Reshaping a minibinder against a Vibrio DUF6262 protein

The target is a DUF6262 family protein from Vibrio: MSTRDKLKQALSSLLDERVPITVSAVAKRCGVSHSLIYNNHPDIKDDIKRAKNRQKEEQQAEINRTENEKLVKKVSALEAILKKRKSRDDQETINILIAHITEIYSMYDALLKERNDYAERLYEIEKK

The starting binder has 76 residues, mostly in two helices: MSRTEKVFAKLEIEEIEFEKEARKELKKLFKAINKGSKNPISPERAERLISGIARMIAANESALLGSKMFFEALKQ

The predicted pose of the binder on its target:
Amino acid sequence: MSTRDKLKQALSSLLDERVPITVSAVAKRCGVSHSLIYNNHPDIKDDIKRAKNRQKEEQQAEINRTENEKLVKKVSALEAILKKRKSRDDQETINILIAHITEIYSMYDALLKERNDYAERLYEIEKK
Amino acid sequence: MSRTEKVFAKLEIEEIEFEKEARKELKKLFKAINKGSKNPISPERAERLISGIARMIAANESALLGSKMFFEALKQ
Repeated sequence: MSTRDKLKQALSSLLDERVPITVSAVAKRCGVSHSLIYNNHPDIKDDIKRAKNRQKEEQQAEINRTENEKLVKKVSALEAILKKRKSRDDQETINILIAHITEIYSMYDALLKERNDYAERLYEIEKK
Repeated sequence: MSRTEKVFAKLEIEEIEFEKEARKELKKLFKAINKGSKNPISPERAERLISGIARMIAANESALLGSKMFFEALKQ
């Protein structure tokens, strides 16, 4: 098996294992120096960089999605609490709903940007 | 049809359903608020609030679903 084939296999293996992707990690898996990758296999170096960037983006997107889901659940739970309230309910309840709307507006721009970022990335992949 | 196009088509349908469900729950909420209230919210004011809130809830839920669906597609 060629060094090139070993490097490609190591990258694929690290991706499957969800291990952080670095030139050092690929080099260590193959028992080669990372200068070998930089100097003799620049195409594989670029593949590693691209995989690292994708992995970083996926991690950040997961964090953002999780936080957005938590916020939407908090908004929904507040709605349920308002439905069960038996206290004075005309103006105070309207004010709570207005605060609810304001919070939803602040969430919306971020969620839409995140969705559109993912859509653009998928579109770029599909163009090939 | 591309995967991107399929997701947007589904989100359009789901947003309509999200709004329908949100409107239904908000109507129940305003009905409960008005029951026993000395100053019940007028039907016209209630409808304006329900429409605005339902649309924003639906848009928010659609954006969240879309992020999830596009992210899952990118993983494959």

The site is a long, largely helical stretch of the target, from Glu67 to Glu126. It mixes hydrophobic side chains, such as Leu71, Ile104 and Leu122, with tyrosines and charged residues, and a loop carrying Arg85 and Arg88 interrupts it. All structures and binding outcomes here are computed, not measured. The starting binder has no reliably predicted position on the target.

With L64K in place, predicted binding stays level. Lysine puts a charge where the binder's second helix had a hydrophobic leucine, but neither version settles on the target, so there are no contacts to compare. The starting design is kept.

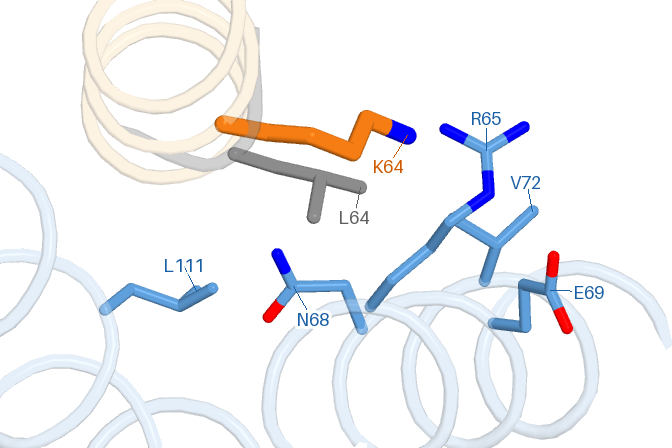
L64K with target Asn68, Glu69 and Leu111, showing the old side chain in gray, the new one in orange and target residues in blue. Only one of the repeated predictions is pictured each time, with dashes for its possible hydrogen bonds; the text goes by what most predictions agree on, which may be fewer bonds.

The variant with S2T and T4V is predicted to bind the target better. The binder now has a defined pose, in which its Val4, early in the first helix, rests against target Leu122 and Tyr123, while its Thr2 grazes target Glu126. Valine replaces threonine's hydroxyl with a methyl group, which plausibly suits this hydrophobic patch, although the mutations are not tested separately. Both carry forward in the best design so far.

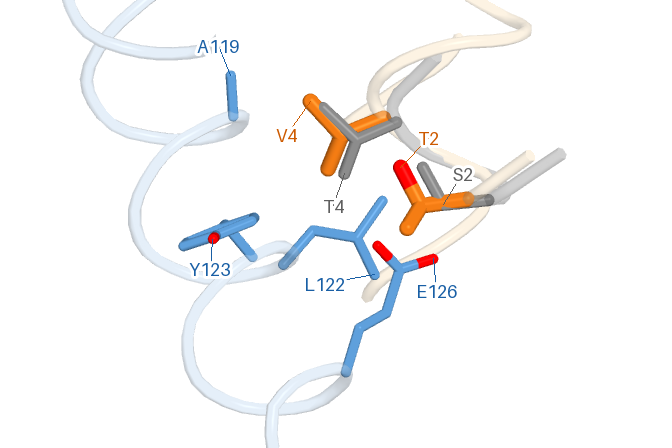
T4V and S2T beside target Ala119, Leu122, Tyr123 and Glu126.

The binder is next changed by F18L and I57Y, and the expected result is weaker binding. Its Ile57, in the second helix, lay against target Ile104, while its Phe18 had no lasting partner. The variant cannot be placed reliably, leaving it unclear which mutation does the harm. Neither is kept.

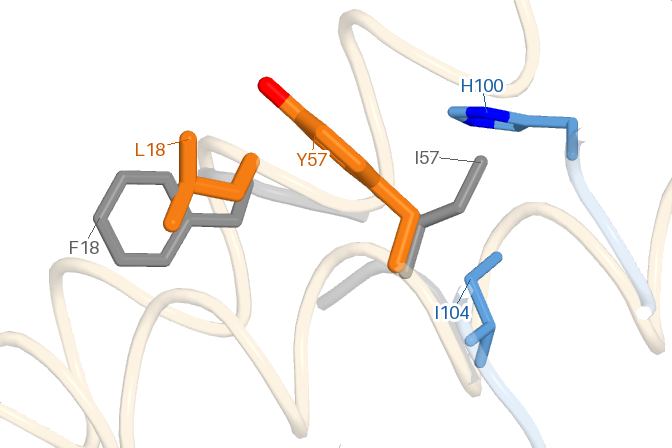
I57Y and F18L, with target His100 and Ile104.

Predicted affinity following L11V, E12D and L49I turns out lower. Binder Leu49 sat against target Lys74, binder Leu11 brushed target Arg115, and binder Glu12 made no steady contact. Now the pose is uncertain. All three replacements favor helices less than the originals do, which may contribute.

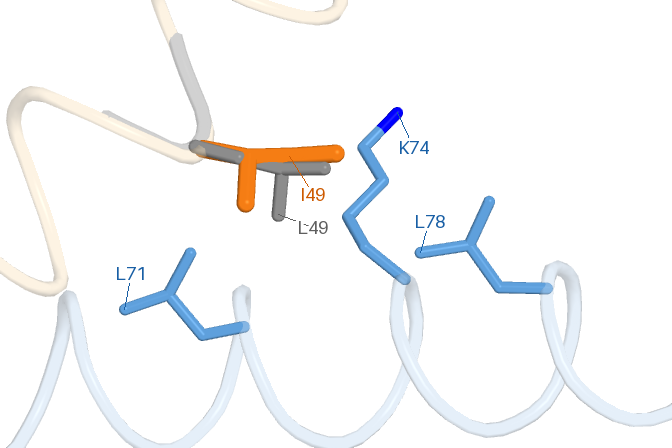
L49I near target Leu71, Lys74 and Leu78.

With E5D, E12M and A73I in place, modelled binding holds steady. Binder positions 5 and 12 have no consistent partner before or after, and isoleucine at 73 meets target Leu122 as alanine did. The pose shifts, bringing binder Ile33 against target Asp90, but with no net gain the mutations are left behind.

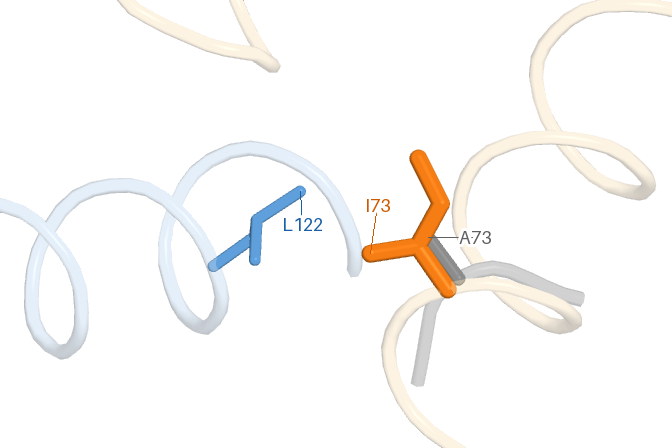
A73I next to target Leu122.

The R3M variant is predicted to bind about as well as the best design so far, and is not adopted. Binder Arg3 leaned on target Leu122 and held target Glu126 through a salt bridge and a backbone hydrogen bond. Methionine gives up only the salt bridge, so that charge pair appears dispensable in this design.

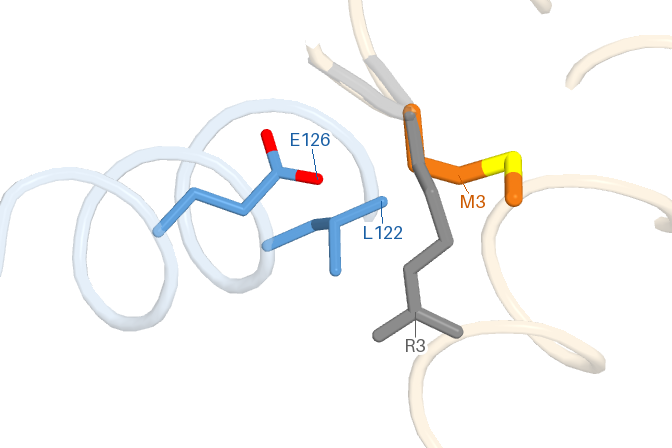
R3M beside target Leu122 and Glu126.

Changing the binder by V4I, S37A and N39R impairs predicted binding, and no clear pose remains. In the binder's loop, Ser37 and Asn39 had hydrogen bonded to target Arg85, the latter through a backbone bond. Losing serine's hydroxyl, placing an arginine near another arginine, or crowding target Leu122 and Tyr123 with a larger residue at binder position 4 could each be responsible.

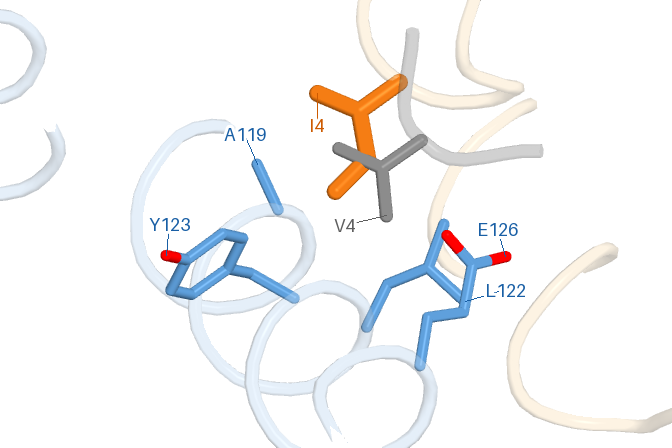
V4I among target Ala119, Leu122, Tyr123 and Glu126.

Computed affinity after A73V comes out lower. Binder Ala73, near the end of the second helix, touched target Leu122, whereas the valine variant finds no dependable placement. Bulk alone is a poor explanation, since the larger isoleucine was tolerated here alongside other mutations. The contacts do not account for the difference.

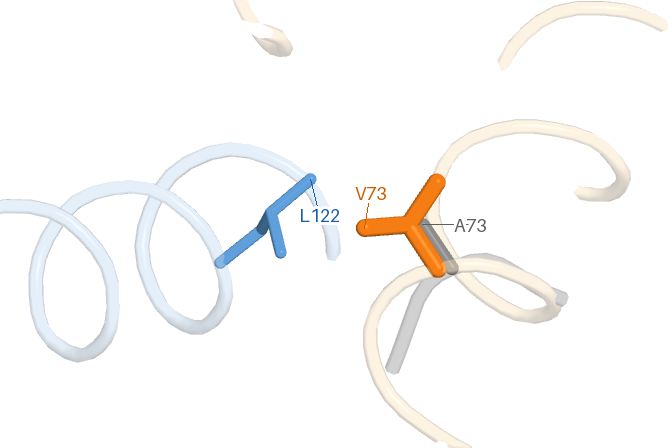
A73V next to target Leu122.

With V4T and I57Y in place, predicted binding falls. Threonine returns a hydroxyl to the spot where binder Val4 met target Leu122 and Tyr123, and tyrosine replaces the isoleucine facing target Ile104. The pose becomes uncertain. That fits a preference for valine at binder position 4, but the effects cannot be separated.

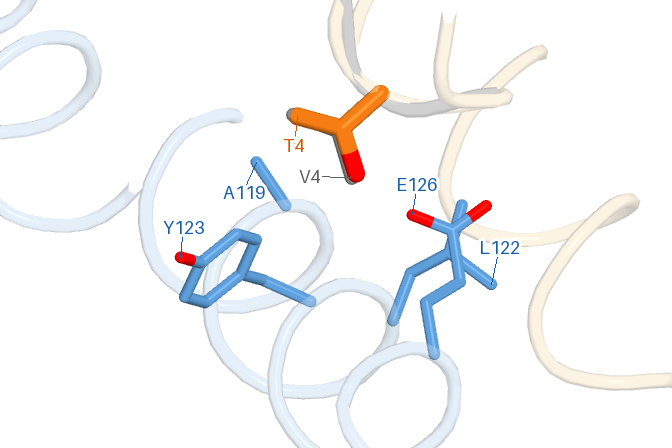
V4T with target Ala119, Leu122, Tyr123 and Glu126.

The variant carrying R55Q and L74M is expected to bind worse. Binder Arg55 only skimmed target Asn64 and Glu67, while binder Leu74 nestled among target Tyr118, Arg121 and Leu122. A more flexible methionine may fill that niche less well, though with paired mutations and no trustworthy pose this is conjecture.

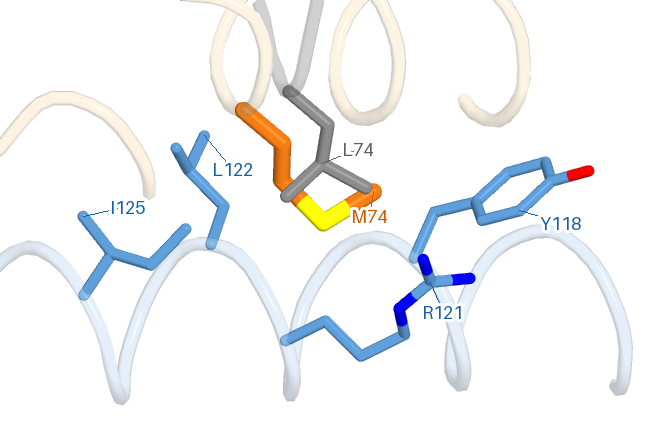
L74M among target Tyr118, Arg121, Leu122 and Ile125.

The binder is changed by T2S and F71K, with no net effect on predicted binding. Serine grazes target Glu126 as threonine did, and lysine takes over phenylalanine's contact with target Tyr118, perhaps using its long hydrocarbon stem. The pose shifts, and binder Ser67 gains a hydrogen bond to the backbone of target Arg115. Neither mutation is kept, but the result hints that T4V mattered more than S2T earlier.

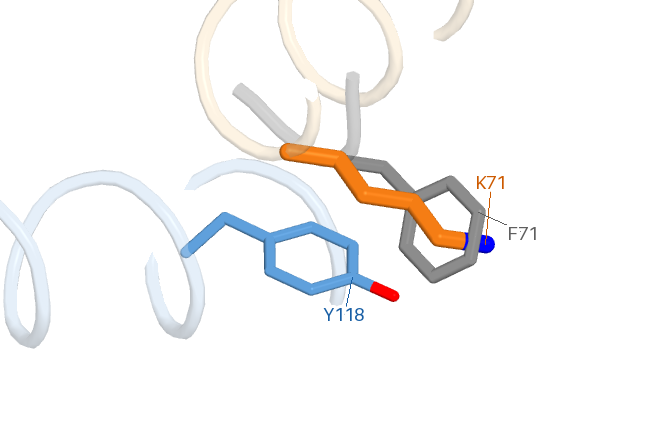
F71K beside target Tyr118.

Modelled affinity following F8H and L49R is lower. Binder Phe8 had covered target Arg115 and Ala119, and binder Leu49 lay along target Lys74. Both replacements are more polar, and the variant has no settled position. Repulsion between the new arginine and target Lys74 is one possible cause.

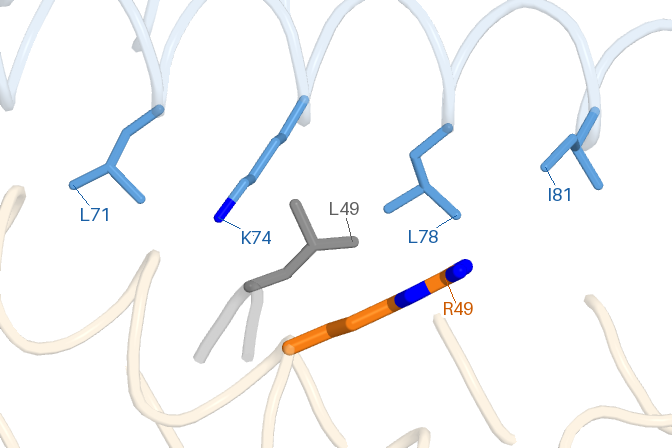
L49R near target Leu71, Lys74, Leu78 and Ile81.

With A63E in place, computed binding drops. Binder Ala63, in the second helix, sat against target Leu111, and with glutamate the pose is no longer clear. A larger, charged side chain is probably hard to accommodate against that leucine, where it would have to shed water.

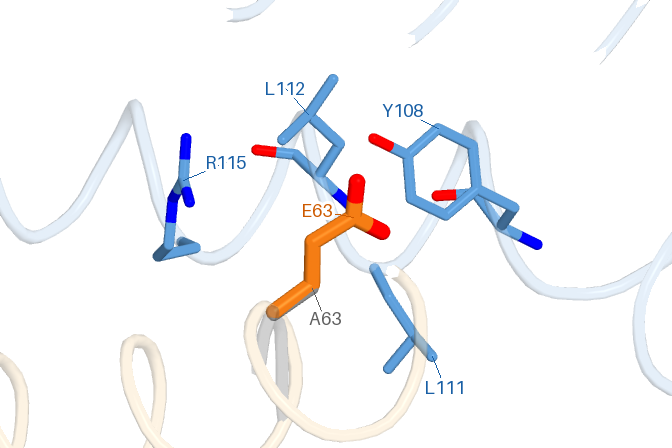
A63E among target Tyr108, Leu111, Leu112 and Arg115.

The variant combining F8I, E14Y and I57Y is predicted to bind far better. Binder Tyr57 keeps isoleucine's contact with target Ile104, lies against target Lys74, and hydrogen bonds to that lysine's backbone and to target His100. Tyrosine seems suited to this mixed surface, offering a ring for packing and a hydroxyl for polar partners.

The pose also shifts. Binder Ile8 loses phenylalanine's hold on target Arg115 and Ala119, and binder Tyr14 just reaches target Glu67, where glutamate had no steady partner. Binder Leu26 and Leu29 settle on target Val75, the latter also on target Leu78. Because I57Y appeared in two variants that fared worse, the credit belongs to the combination, which becomes the best design so far.

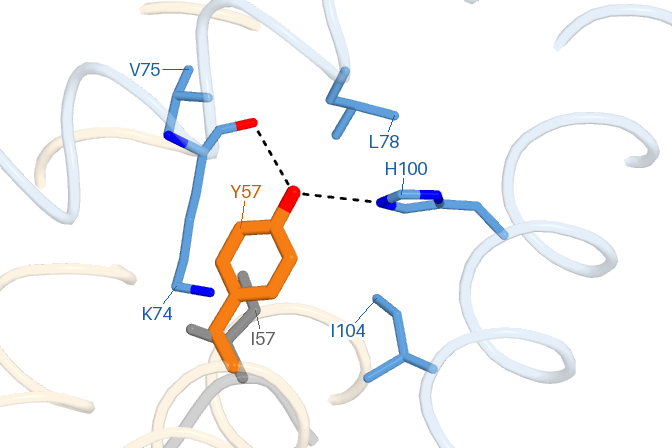
I57Y with target Lys74, Val75, Leu78, His100 and Ile104.

This new binder is changed by R3M, and predicted binding is severely impaired. Its Arg3 had the same contacts as before with target Leu122 and Glu126, salt bridge included, yet methionine now leaves no convincing pose. Those contacts do not explain the contrast. A mutation that is harmless in one design can be costly in a close relative, and here the arginine stays.

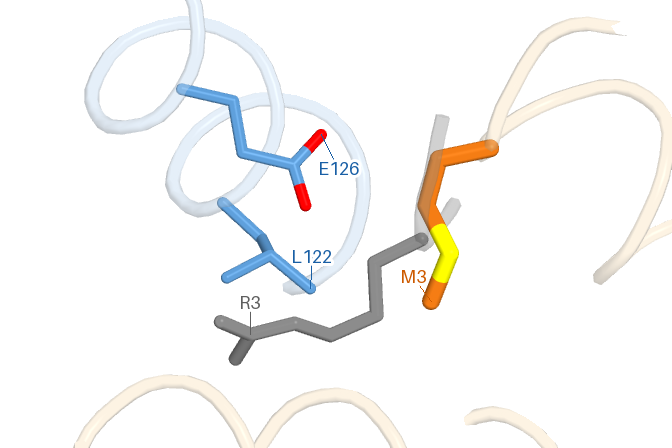
R3M overlaid on the preceding pose, with target Leu122 and Glu126.

Predicted affinity following N60A turns out far lower. Binder Asn60, midway along the second helix, pressed against target Tyr108 and Leu111, and the alanine variant cannot be positioned with confidence. Alanine may be too short to fill this part of the interface.

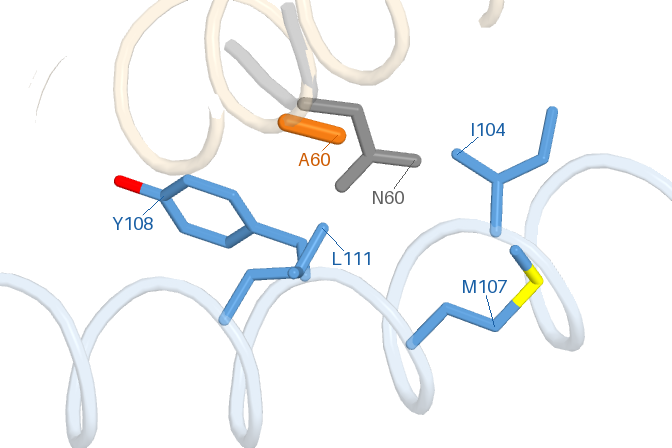
N60A among target Ile104, Met107, Tyr108 and Leu111.

With I33D in place, predicted binding rises. Binder Ile33, late in the first helix, had rested on target Leu82. Aspartate instead forms salt bridges with target Arg85 and Arg88, plus a backbone hydrogen bond to the latter, so matching the loop's positive charge is the likely benefit.

Elsewhere, binder Gly36 gains a backbone hydrogen bond to target Arg88, binder Tyr14 hydrogen bonds to target Glu67, and binder Glu25 meets target Leu71. In exchange, binder Leu26 leaves target Val75, and binder Asn60 leaves target Tyr108 and Leu111, ending up against target Ile104. I33D joins the best design so far.

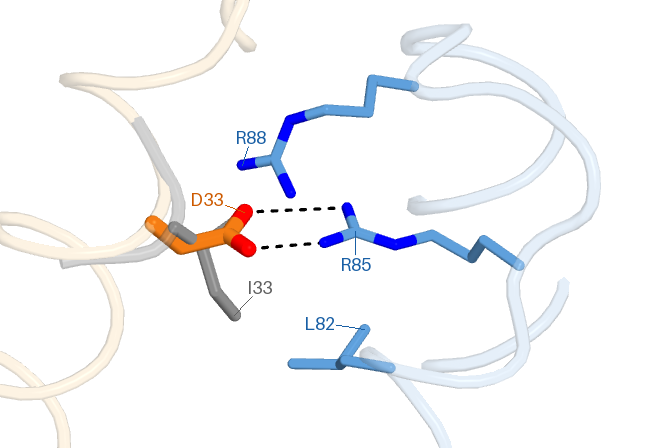
I33D beside target Leu82, Arg85 and Arg88.

The N39M variant is predicted to bind far worse. Binder Asn39 made only glancing contact with target Arg88 and Asp90, too little to explain why the pose becomes uncertain. Asparagine readily adopts turn geometries, so it may help shape the loop between the binder's helices.

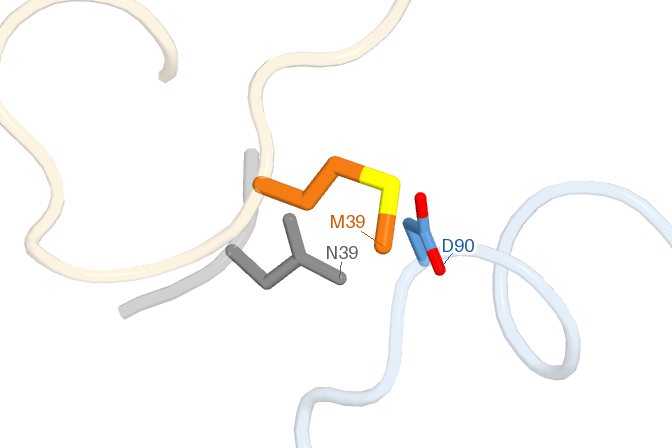
N39M near target Asp90.

The best design overall carries S2T, T4V, F8I, E14Y, I33D and I57Y. It has a confidently modelled interface and is predicted to bind far better than the start.

Its sequence is: MTRVEKVIAKLEIYEIEFEKEARKELKKLFKADNKGSKNPISPERAERLISGIARMYAANESALLGSKMFFEALKQ

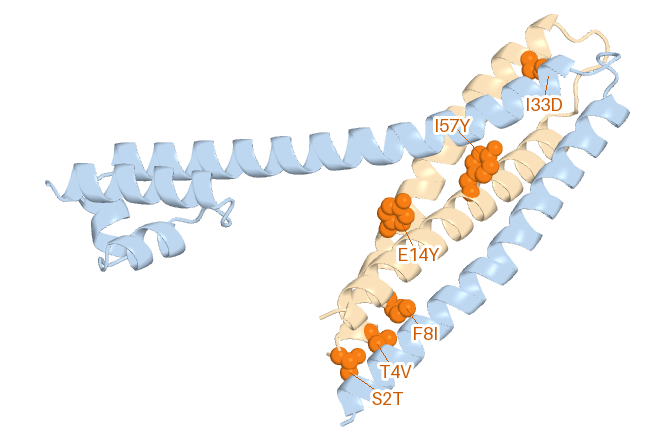
The final complex, with the target pale blue, the binder pale orange and side chains that differ from the start as orange spheres.

For this target, the predictions favor a long, mostly hydrophobic face with polar groups at particular spots. The binder's second helix supplies much of the packing. Its Leu49, Ile53 and Met56 follow the target from Leu97 to Tyr108, its small Ala63 fits against target Tyr108 and Leu111, and its Phe70 and Leu74 cover target Tyr118 and Leu122. From the first helix, binder Leu29 meets target Val75 and Leu78, and a compact valine at position 4 appears to suit target Leu122 and Tyr123.

Among polar choices, the clearest preference is aspartate at binder position 33, facing target Arg85 and Arg88. Tyrosine at binder position 57, linking target Lys74 and His100, is favored in company with binder Ile8 and Tyr14. The predictions also favor keeping binder Arg3 near target Glu126, and asparagines at binder positions 39 and 60. On the binder, they argue against glutamate at 63, valine at 73, alanine at 60, and methionine at 39 or, in the later design, at 3.